The site on this target, a CENP-V/GFA domain-containing protein from Colletotrichum (possibly a single domain of it), mixes aliphatic and aromatic side chains with lysines, arginines and a few acids. A binder has to cover the nonpolar surface while leaving the charged groups either paired or in water. All structures here are predicted, and each effect comes from comparing computed interfaces, with nothing measured.

Target sequence: MSDTLACQTLINGSCLCGAVKYTIAGGYALTVLCHCNSCRKFTGSSFGANSLVDRAADLTGLVVNQNLTVHDLESKISVYTASTAESGTSLARSFCSACGSSLFVANNALPNQVAVTSGSMDNVQGGHDADNDKMWKPKLEFFCKRKATWLATEGTVQRDSM

Starting minibinder: GKSKNMTYKEIMELAEERMEEAIENNSGASFDDKKAVAAKAAEEVADEYDADEEDILWEFLKVILEEKRSQ

Structure prediction before any mutation:
């Protein structure tokens, strides 16, 4: 089973209106709470919670995000791209144009990766909502100096106090 | 913050270097602990040089993905 890489639980996700759906095959590398201003603005919340979807095996000279499959039959995904001249880096933030749901963040510096918003994840195939919480519970919290003073989080390693 | 006489590229390279040093200094630790020390190093660079925190986050993700592949 471990030799095939393809026989793992599927995670289903969607935007609020259901026009955009996606499936994550297998695991993901990292789930992070981030208190930076960009994460707050993209989510419209006091923090961002994202899971980084890892790449599948390389195909001869081509690397693709084989773990994430997106279904957008009505072409509702819109992308906001922010670039800096100093770095040549661009971040592409994907959201549903019909309902506004924030879905993905891609960075051209990490072309084989995509960050997926945890709030858009619906379920683990064959699981319950409580099982979903276990699957993408963040273990790391970034930029806690910007964390809202009224917000407490559990089970994360905070960076401000080390 | 700190003086900004370093270029953006130099700051990102420094963040990578400090994260890699933190990981190396904890080579026997769990992957979760290695992520924690790398994150601390990245945040310290962001604070010290008033660097863009989102860019530092993505640099951290790059370093951690490379460390995951080496396991």
């Amino acid at each position: 089973m471990s030799d095939t890489l393809a026989c793992q639980t599927l995670i289903n996700g969607s935007c609020l209106c259901g026009a955009v759906k996606y499936t994550i095959a297998g695991g993901y590398a990292l789930t992070v709470l981030c208190h930076c201003n960009s994460c707050r603005k993209f989510t419209g919340s006091s923090f961002g919670a994202n899971s980084l979807v890892d790449r599948a095996a390389d195909l001869t000279g081509l690397v693709v995000n084989q773990n994430l499959t997106v279904h957008d039959l009505e072409s509702k995904i819109s992308v906001y791209t922010a670039s800096t001249a100093e770095s040549g880096t661009s971040l592409a933030r994907s959201f549903c144009s019909a309902c506004g749901s924030s879905l993905f963040v891609a960075n051209n510096a990490l072309p084989n990766q995509v960050a997926v918003t945890s709030g858009s994840m619906d379920n683990v195939q064959g699981g319950h909502d409580a099982d979903n919480d276990k699957m993408w519970k963040p273990k790391l919290e970034f930029f806690c100096k910007r964390k809202a003073t009224w917000l407490a989080t559990e089970g994360t390693v905070q960076r401000d106090s080390m | 913050g700190k003086s900004k006489n370093m270029t953006y590229k130099e700051i990102m390279e420094l963040a990578e270097e400090r994260m890699e040093e933190a990981i190396e200094n904890n080579s026997g630790a769990s992957f979760d602990d290695k992520k924690a020390v790398a994150a601390k190093a990245a945040e310290e660079v962001a604070d010290e040089y008033d660097a863009d925190e989102e860019d530092i986050l993505w640099e951290f993700l790059k370093v951690i993905l490379e460390e995951k592949r080496s396991q």

The binder meets the target mainly through helices 2 and 3. Each design is made from, and compared with, the best one so far, called the parent.

E54I/L57V/F60L ranks far worse than the starting design and yields no reliable model of the complex. In the parent, helix 3 uses E54 to form a salt bridge with target R93 and a hydrogen bond with target S38, L57 to cover target C34 and F142, and F60 to cover target L30, L140 and F142. The substitutions remove a charge and shrink two nonpolar side chains, and their effects cannot be separated.

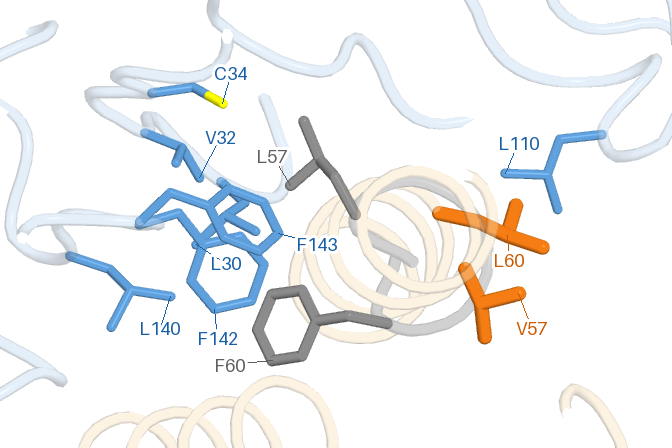
F60L and L57V near target L30, C34, L140 and F142, with old side chains gray, new ones orange and target residues blue. The close-ups each come from a single predicted structure, whose polar contacts are dashed; the text follows the consensus of the predictions, so the two can differ.

D32E, in helix 2, ranks about the same, so the parent is retained. The salt bridge from D32 to target K139 becomes a simple contact, while binder D47 gains packing against target K145. The exact geometry of the pairing with K139 seems to matter little.

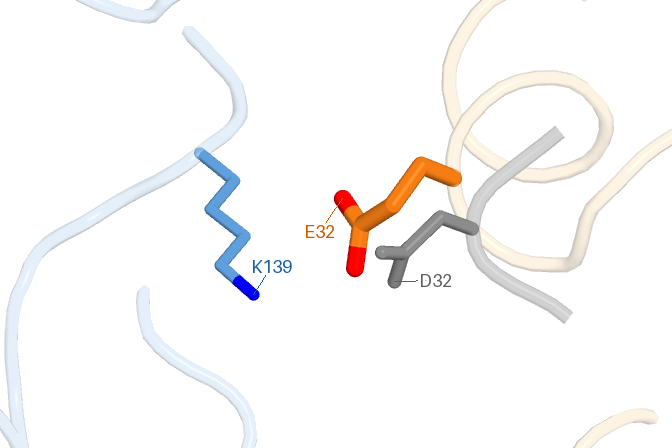
D32E beside target K139.

E43Q/D47K/E54Q is a much poorer predicted binder, with no dependable placement on the target. In the parent, E43 lies against target F142, F143 and R159, while D47 and E54 pair with target K145 and R93. Removing three acids and adding a lysine plausibly spoils the match to this basic surface.

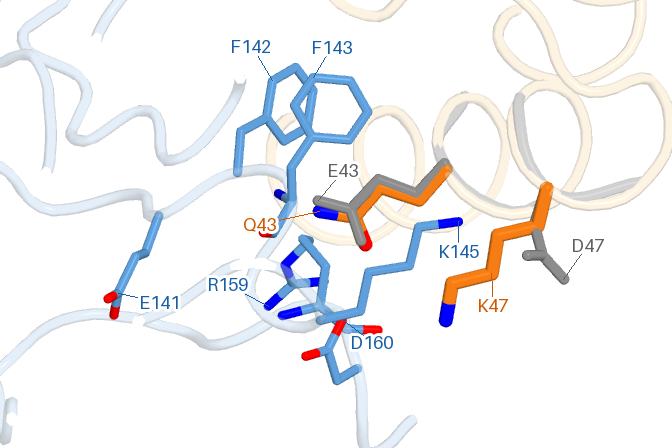
E43Q and D47K near target F142, F143, K145 and R159.

E43N ranks better and becomes the parent. The asparagine keeps the hydrogen bond to the backbone of target F143 and the contact with F142, but no longer packs on F143 or R159. Binder A46 and L57 now reach target F143, and binder D50 pairs with target K145, although E54 loses its packing on target S38. A shorter, neutral side chain may let the neighboring residues settle around F143 while preserving the backbone bond.

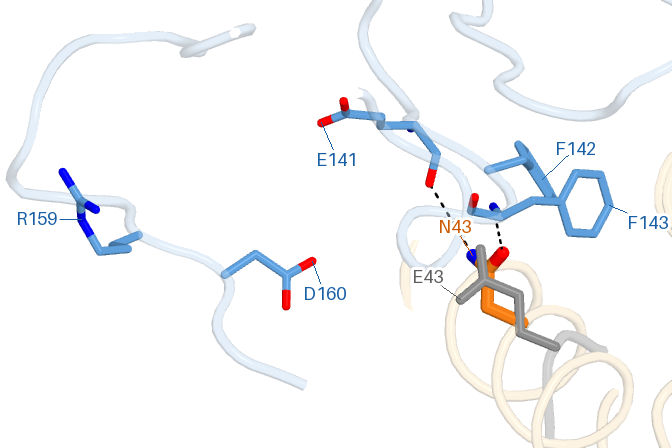
E43N with target E141, F142, F143 and R159.

With Y8R/E54Q/K62Y, the design ranks far worse and its binding mode is uncertain. The parent's Y8 rests on target E86 and S87, its K62 on target L110, and its E54 pairs with target R93. Glutamine cannot supply that charge, but any of the three substitutions could be responsible.

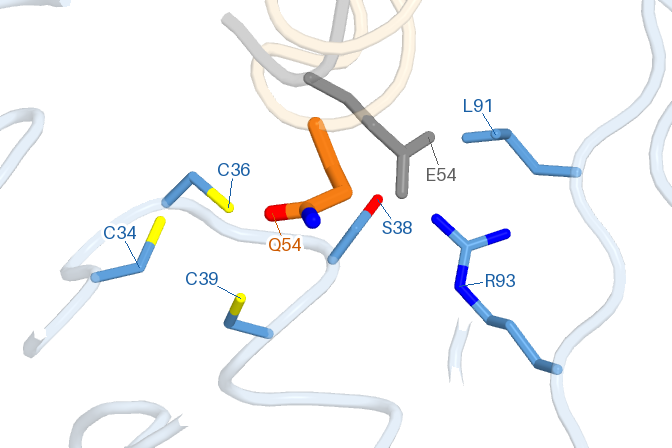
E54Q near target S38, L91 and R93.

K40E/N43D/E59K also ranks far worse, without a credible docked structure. Binder K40 and E59 have no persistent target contact, which draws attention to N43. Aspartate is similar in size but cannot donate a side-chain hydrogen bond, and it puts a charge beside target F142. The two charge reversals could also contribute.

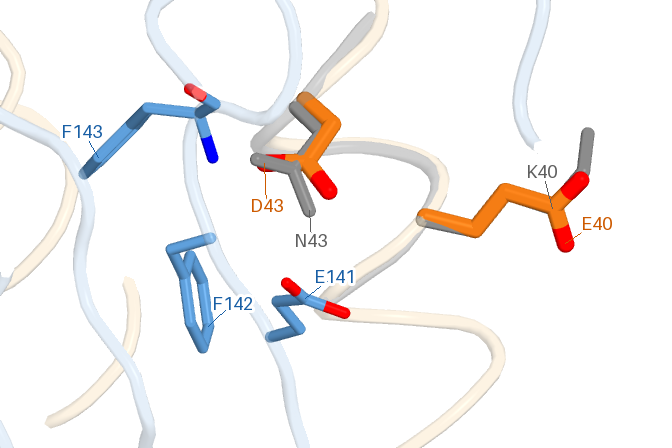
N43D and K40E near target E141, F142 and F143.

I56K, in helix 3, gives a poorer predicted binder. The lysine forms a salt bridge with target E86 but gives up the isoleucine's contact with target F143. Binder D52 moves against target F143 and R146 as E53 loses its packing there, and binder F60 leaves target L140. The new ion pair apparently does not repay the lost nonpolar contact.

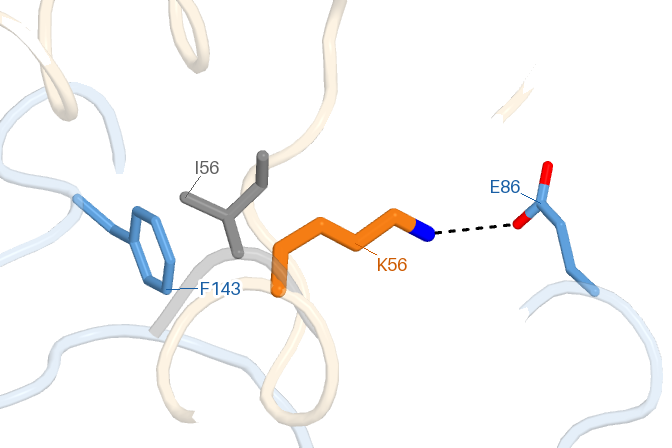
I56K with target E86 and F143.

F60E ranks far worse, and the complex can no longer be modelled with confidence. The parent's phenyl ring sits against target L30, L140 and F142. A carboxylate there would shed water without finding a partner, which probably explains the result.

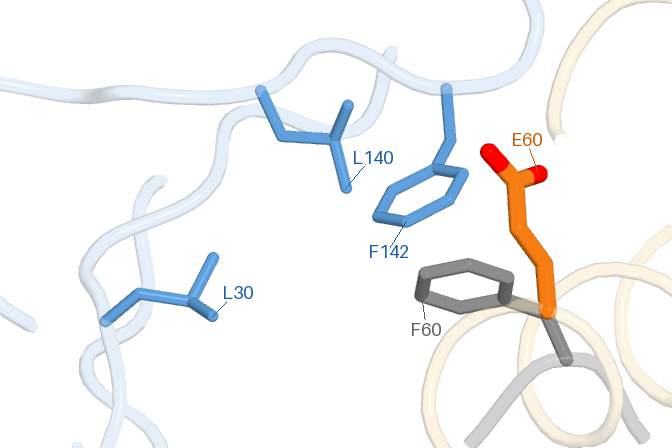
F60E among target L30, L140 and F142.

Y8F, in helix 1, is a much poorer predicted binder. Phenylalanine lies on target E86 and S87 just as tyrosine does, and the only contact lost is the salt bridge between binder D50 and target K145. The hydroxyl appears to matter, but the contacts do not explain so large an effect.

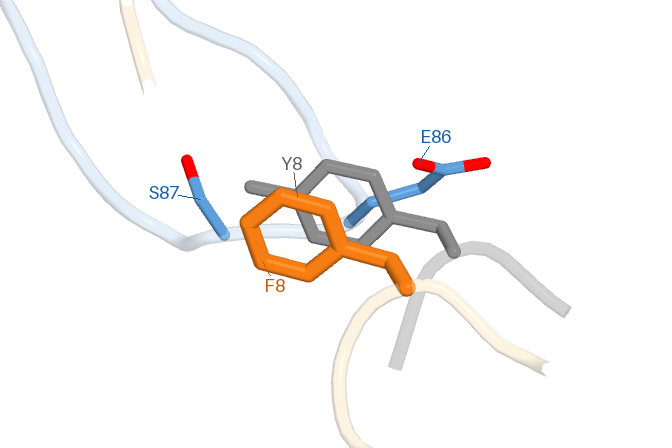
Y8F beside target E86 and S87.

W58H ranks far worse and leaves the binder's position unresolved. The parent's tryptophan spans target L91, V105, N107 and L110, a mostly nonpolar patch. Histidine is smaller and more polar, and presumably cannot cover it.

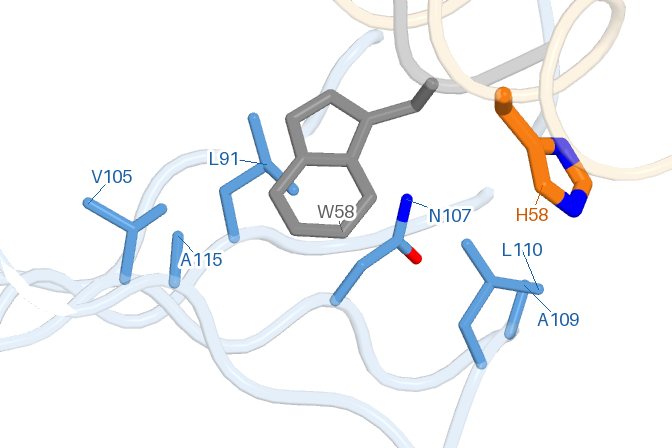
W58H with target L91, V105, N107 and L110.

For A39E, the ranking is again far worse, with no trustworthy complex. The methyl group of A39, in helix 2, fits against target L140 and F142. Glutamate likely brings both too much bulk and an unwelcome charge to this close approach.

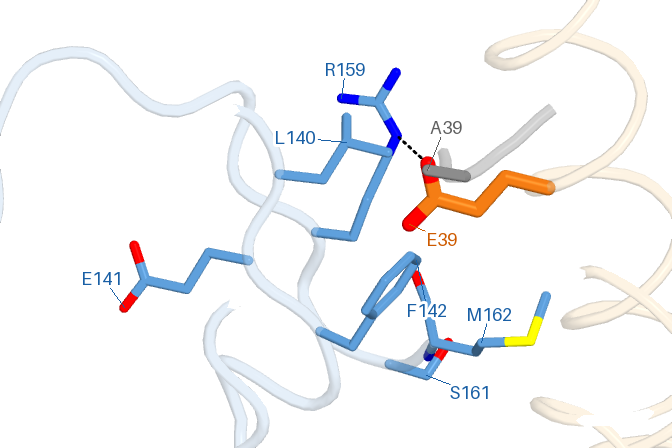
A39E near target L140, E141 and F142.

E53R/E54T/L57F makes a much poorer predicted binder that finds no well-defined position. In the parent, E53 and E54 pair with target R146 and R93, and L57 fits against target C34, F142 and F143. The design removes both acids, sets a positive charge near R146 and may crowd the leucine's space, so several causes are possible.

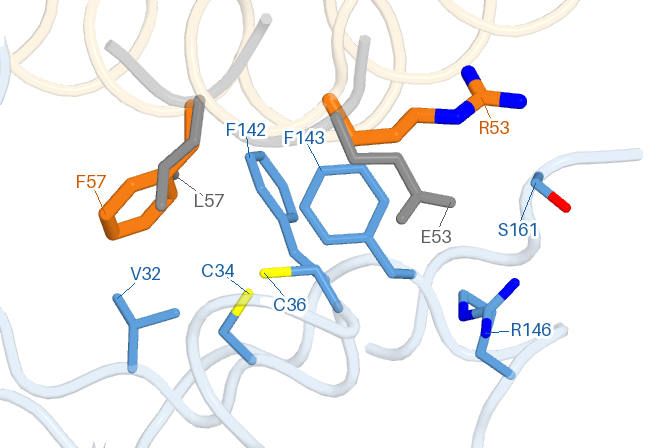
E53R and L57F near target C34, C36, F142, F143 and R146.

I56Y ranks worse. Unlike isoleucine, the tyrosine holds no lasting contact with target F143. Binder E53 loses its salt bridge and packing with target R146, and binder Y8 loses target S87, though L57 gains target V32. Together with I56K, this suggests that a compact aliphatic group suits position 56 better than a longer side chain.

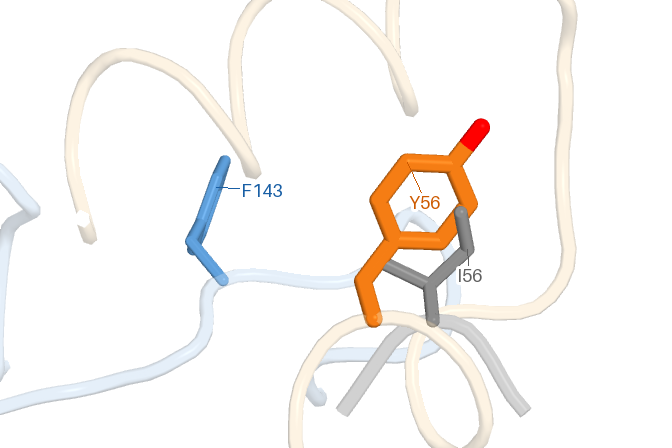
I56Y beside target F143.

E54S is a poorer predicted binder than the parent. Serine only grazes target C36, S38, L91 and R93, and the salt bridge to R93 is gone. Binder E53 gains a hydrogen bond to target S38 but loses F143 and R146; new contacts from binder D52 and L57 do not appear to compensate. Made alone, this substitution supports a need for glutamate's reach and charge.

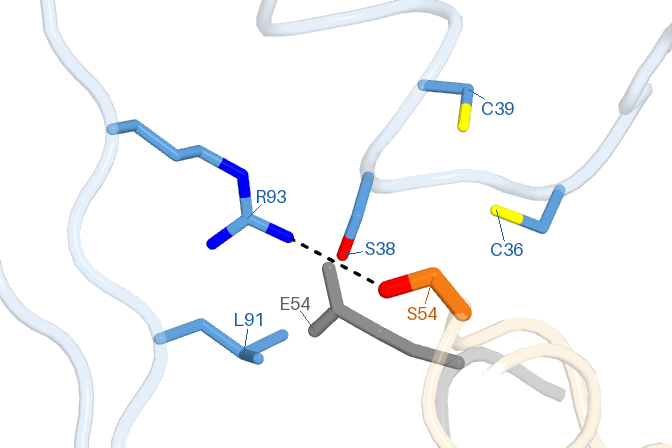
E54S with target C36, S38, L91 and R93.

N43H ranks far worse, and no convincing complex emerges. The parent's asparagine touches target F142 while bonding to the backbone of F143. A rigid imidazole may be unable to reproduce that geometry, which the more flexible glutamate of the starting design can manage.

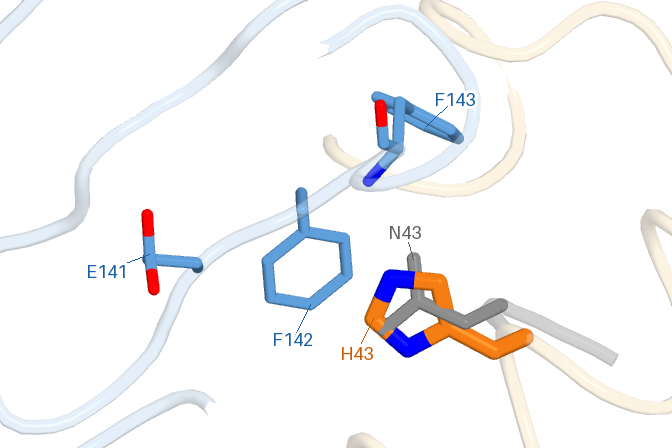
N43H near target E141, F142 and F143.

L61F is a better predicted binder and is carried forward. In the parent, L61 of helix 3 contacts only target L52, whereas phenylalanine extends to target L30 and V32 as well. Binder W58 also gains target L52 and A115. The larger ring appears to fill spare room over these nonpolar strand residues and to improve the seating of the tryptophan.

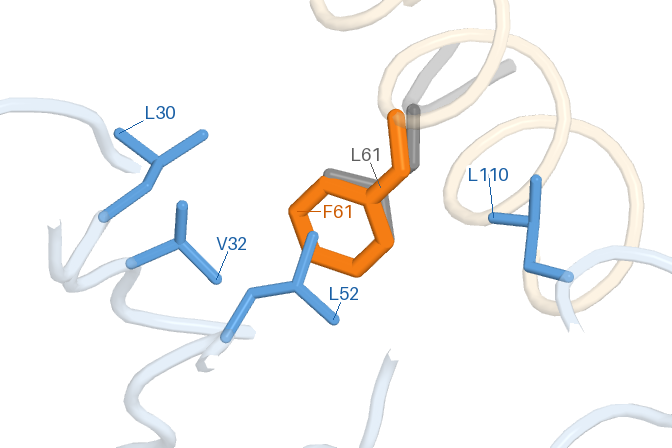
L61F among target L30, V32, L52 and L110.

K35E/A36F/K40R, all in helix 2, ranks better and becomes the new parent. K35 only brushes target L30 and L140, whereas E35 packs on L30, hydrogen-bonds to target Y28 and pairs with target K139. F36 makes firm contact with target L140, which alanine scarcely reaches, and R40, like K40, has no stable partner. Binder F31 and L65 gain target Y28 and F60 regains target L30, while L65 leaves target L110. The contacts point to positions 35 and 36, but no substitution is tested alone.

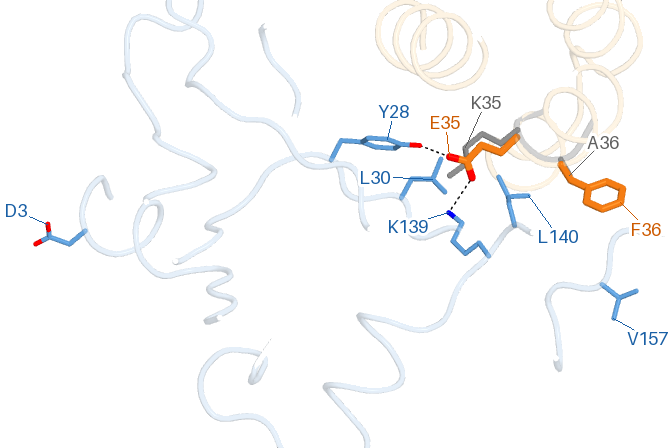
K35E and A36F with target Y28, L30, K139 and L140.

Y8H/E53Y/F60L ranks far worse. H8 forms a backbone hydrogen bond with target E86 but loses S87. Y53 hardly reaches target F143 and lacks the glutamate's bridge to R146, and L60 keeps target F142 without L30 or L140. Binder D32, F36 and E54 also lose interactions with target K139, L140 and S38, respectively. New contacts from binder N43 and D52 seem insufficient to offset these scattered losses.

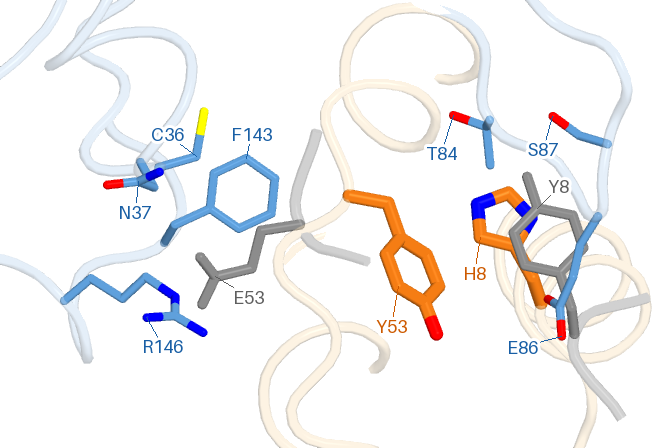
Y8H and E53Y near target C36, E86, S87, F143 and R146.

E53D gives a poorer predicted binder. The parent's glutamate lies along target C36, F143 and R146 and pairs with the arginine, while aspartate makes only marginal contact with F143. Binder D52 takes over the bridge to R146 and packs on F143 and R146, yet the design still ranks lower. Charge alone is apparently not enough, and the extra methylene of glutamate probably provides the necessary reach.

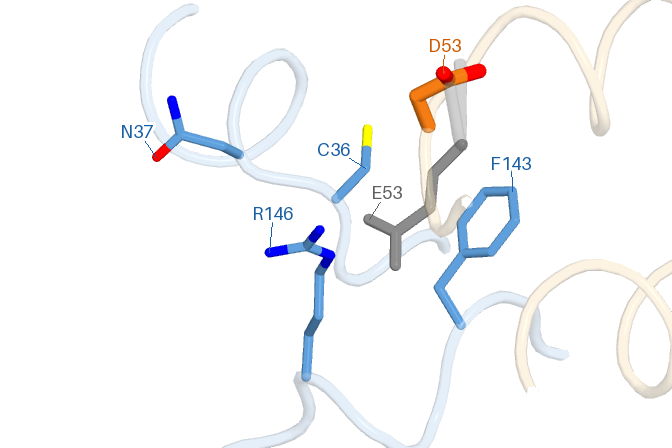
E53D with target C36, N37, F143 and R146.

The best design overall carries K35E/A36F/K40R/E43N/L61F. It ranks far better than the start, and its interface is predicted with confidence.

Final sequence: GKSKNMTYKEIMELAEERMEEAIENNSGASFDDKEFVAARAANEVADEYDADEEDILWEFFKVILEEKRSQ

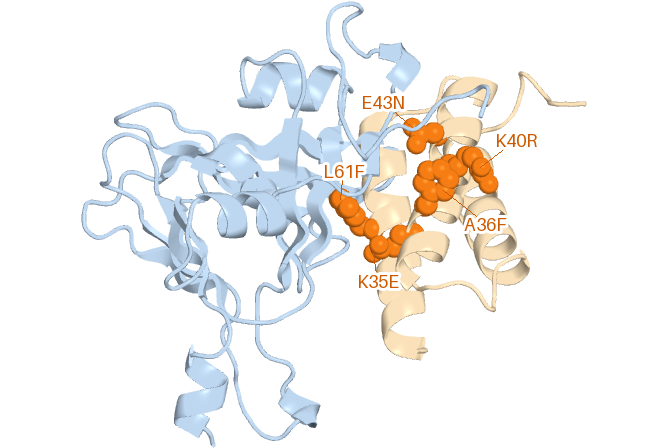
The whole final complex, with the target pale blue, the binder pale orange and side chains that differ from the start shown as orange spheres.

Against this target, the predictions favor a nonpolar center supplied mainly by binder helix 3. Position 58 suits tryptophan over target L91, V105 and L110, position 60 phenylalanine against target L30, L140 and F142, and position 61 phenylalanine over target L30, V32 and L52. Binder I56 and L57 add aliphatic cover around target F143. In helix 2, the models prefer a small residue at 39 and asparagine at 43, where it bonds to the backbone of target F143.

Around this center, they favor glutamates at binder positions 53 and 54, long enough to reach target R146 and R93, and tyrosine at 8 against target E86 and S87. Glutamate at 35 and phenylalanine at 36 are favored as part of a group with R40, while position 32 accepts either acid. The predictions argue against charges at 39, 56 or 60, histidine at 43 or 58, tyrosine at 56, shorter side chains at 53 or 54, and removal of the hydroxyl from Y8.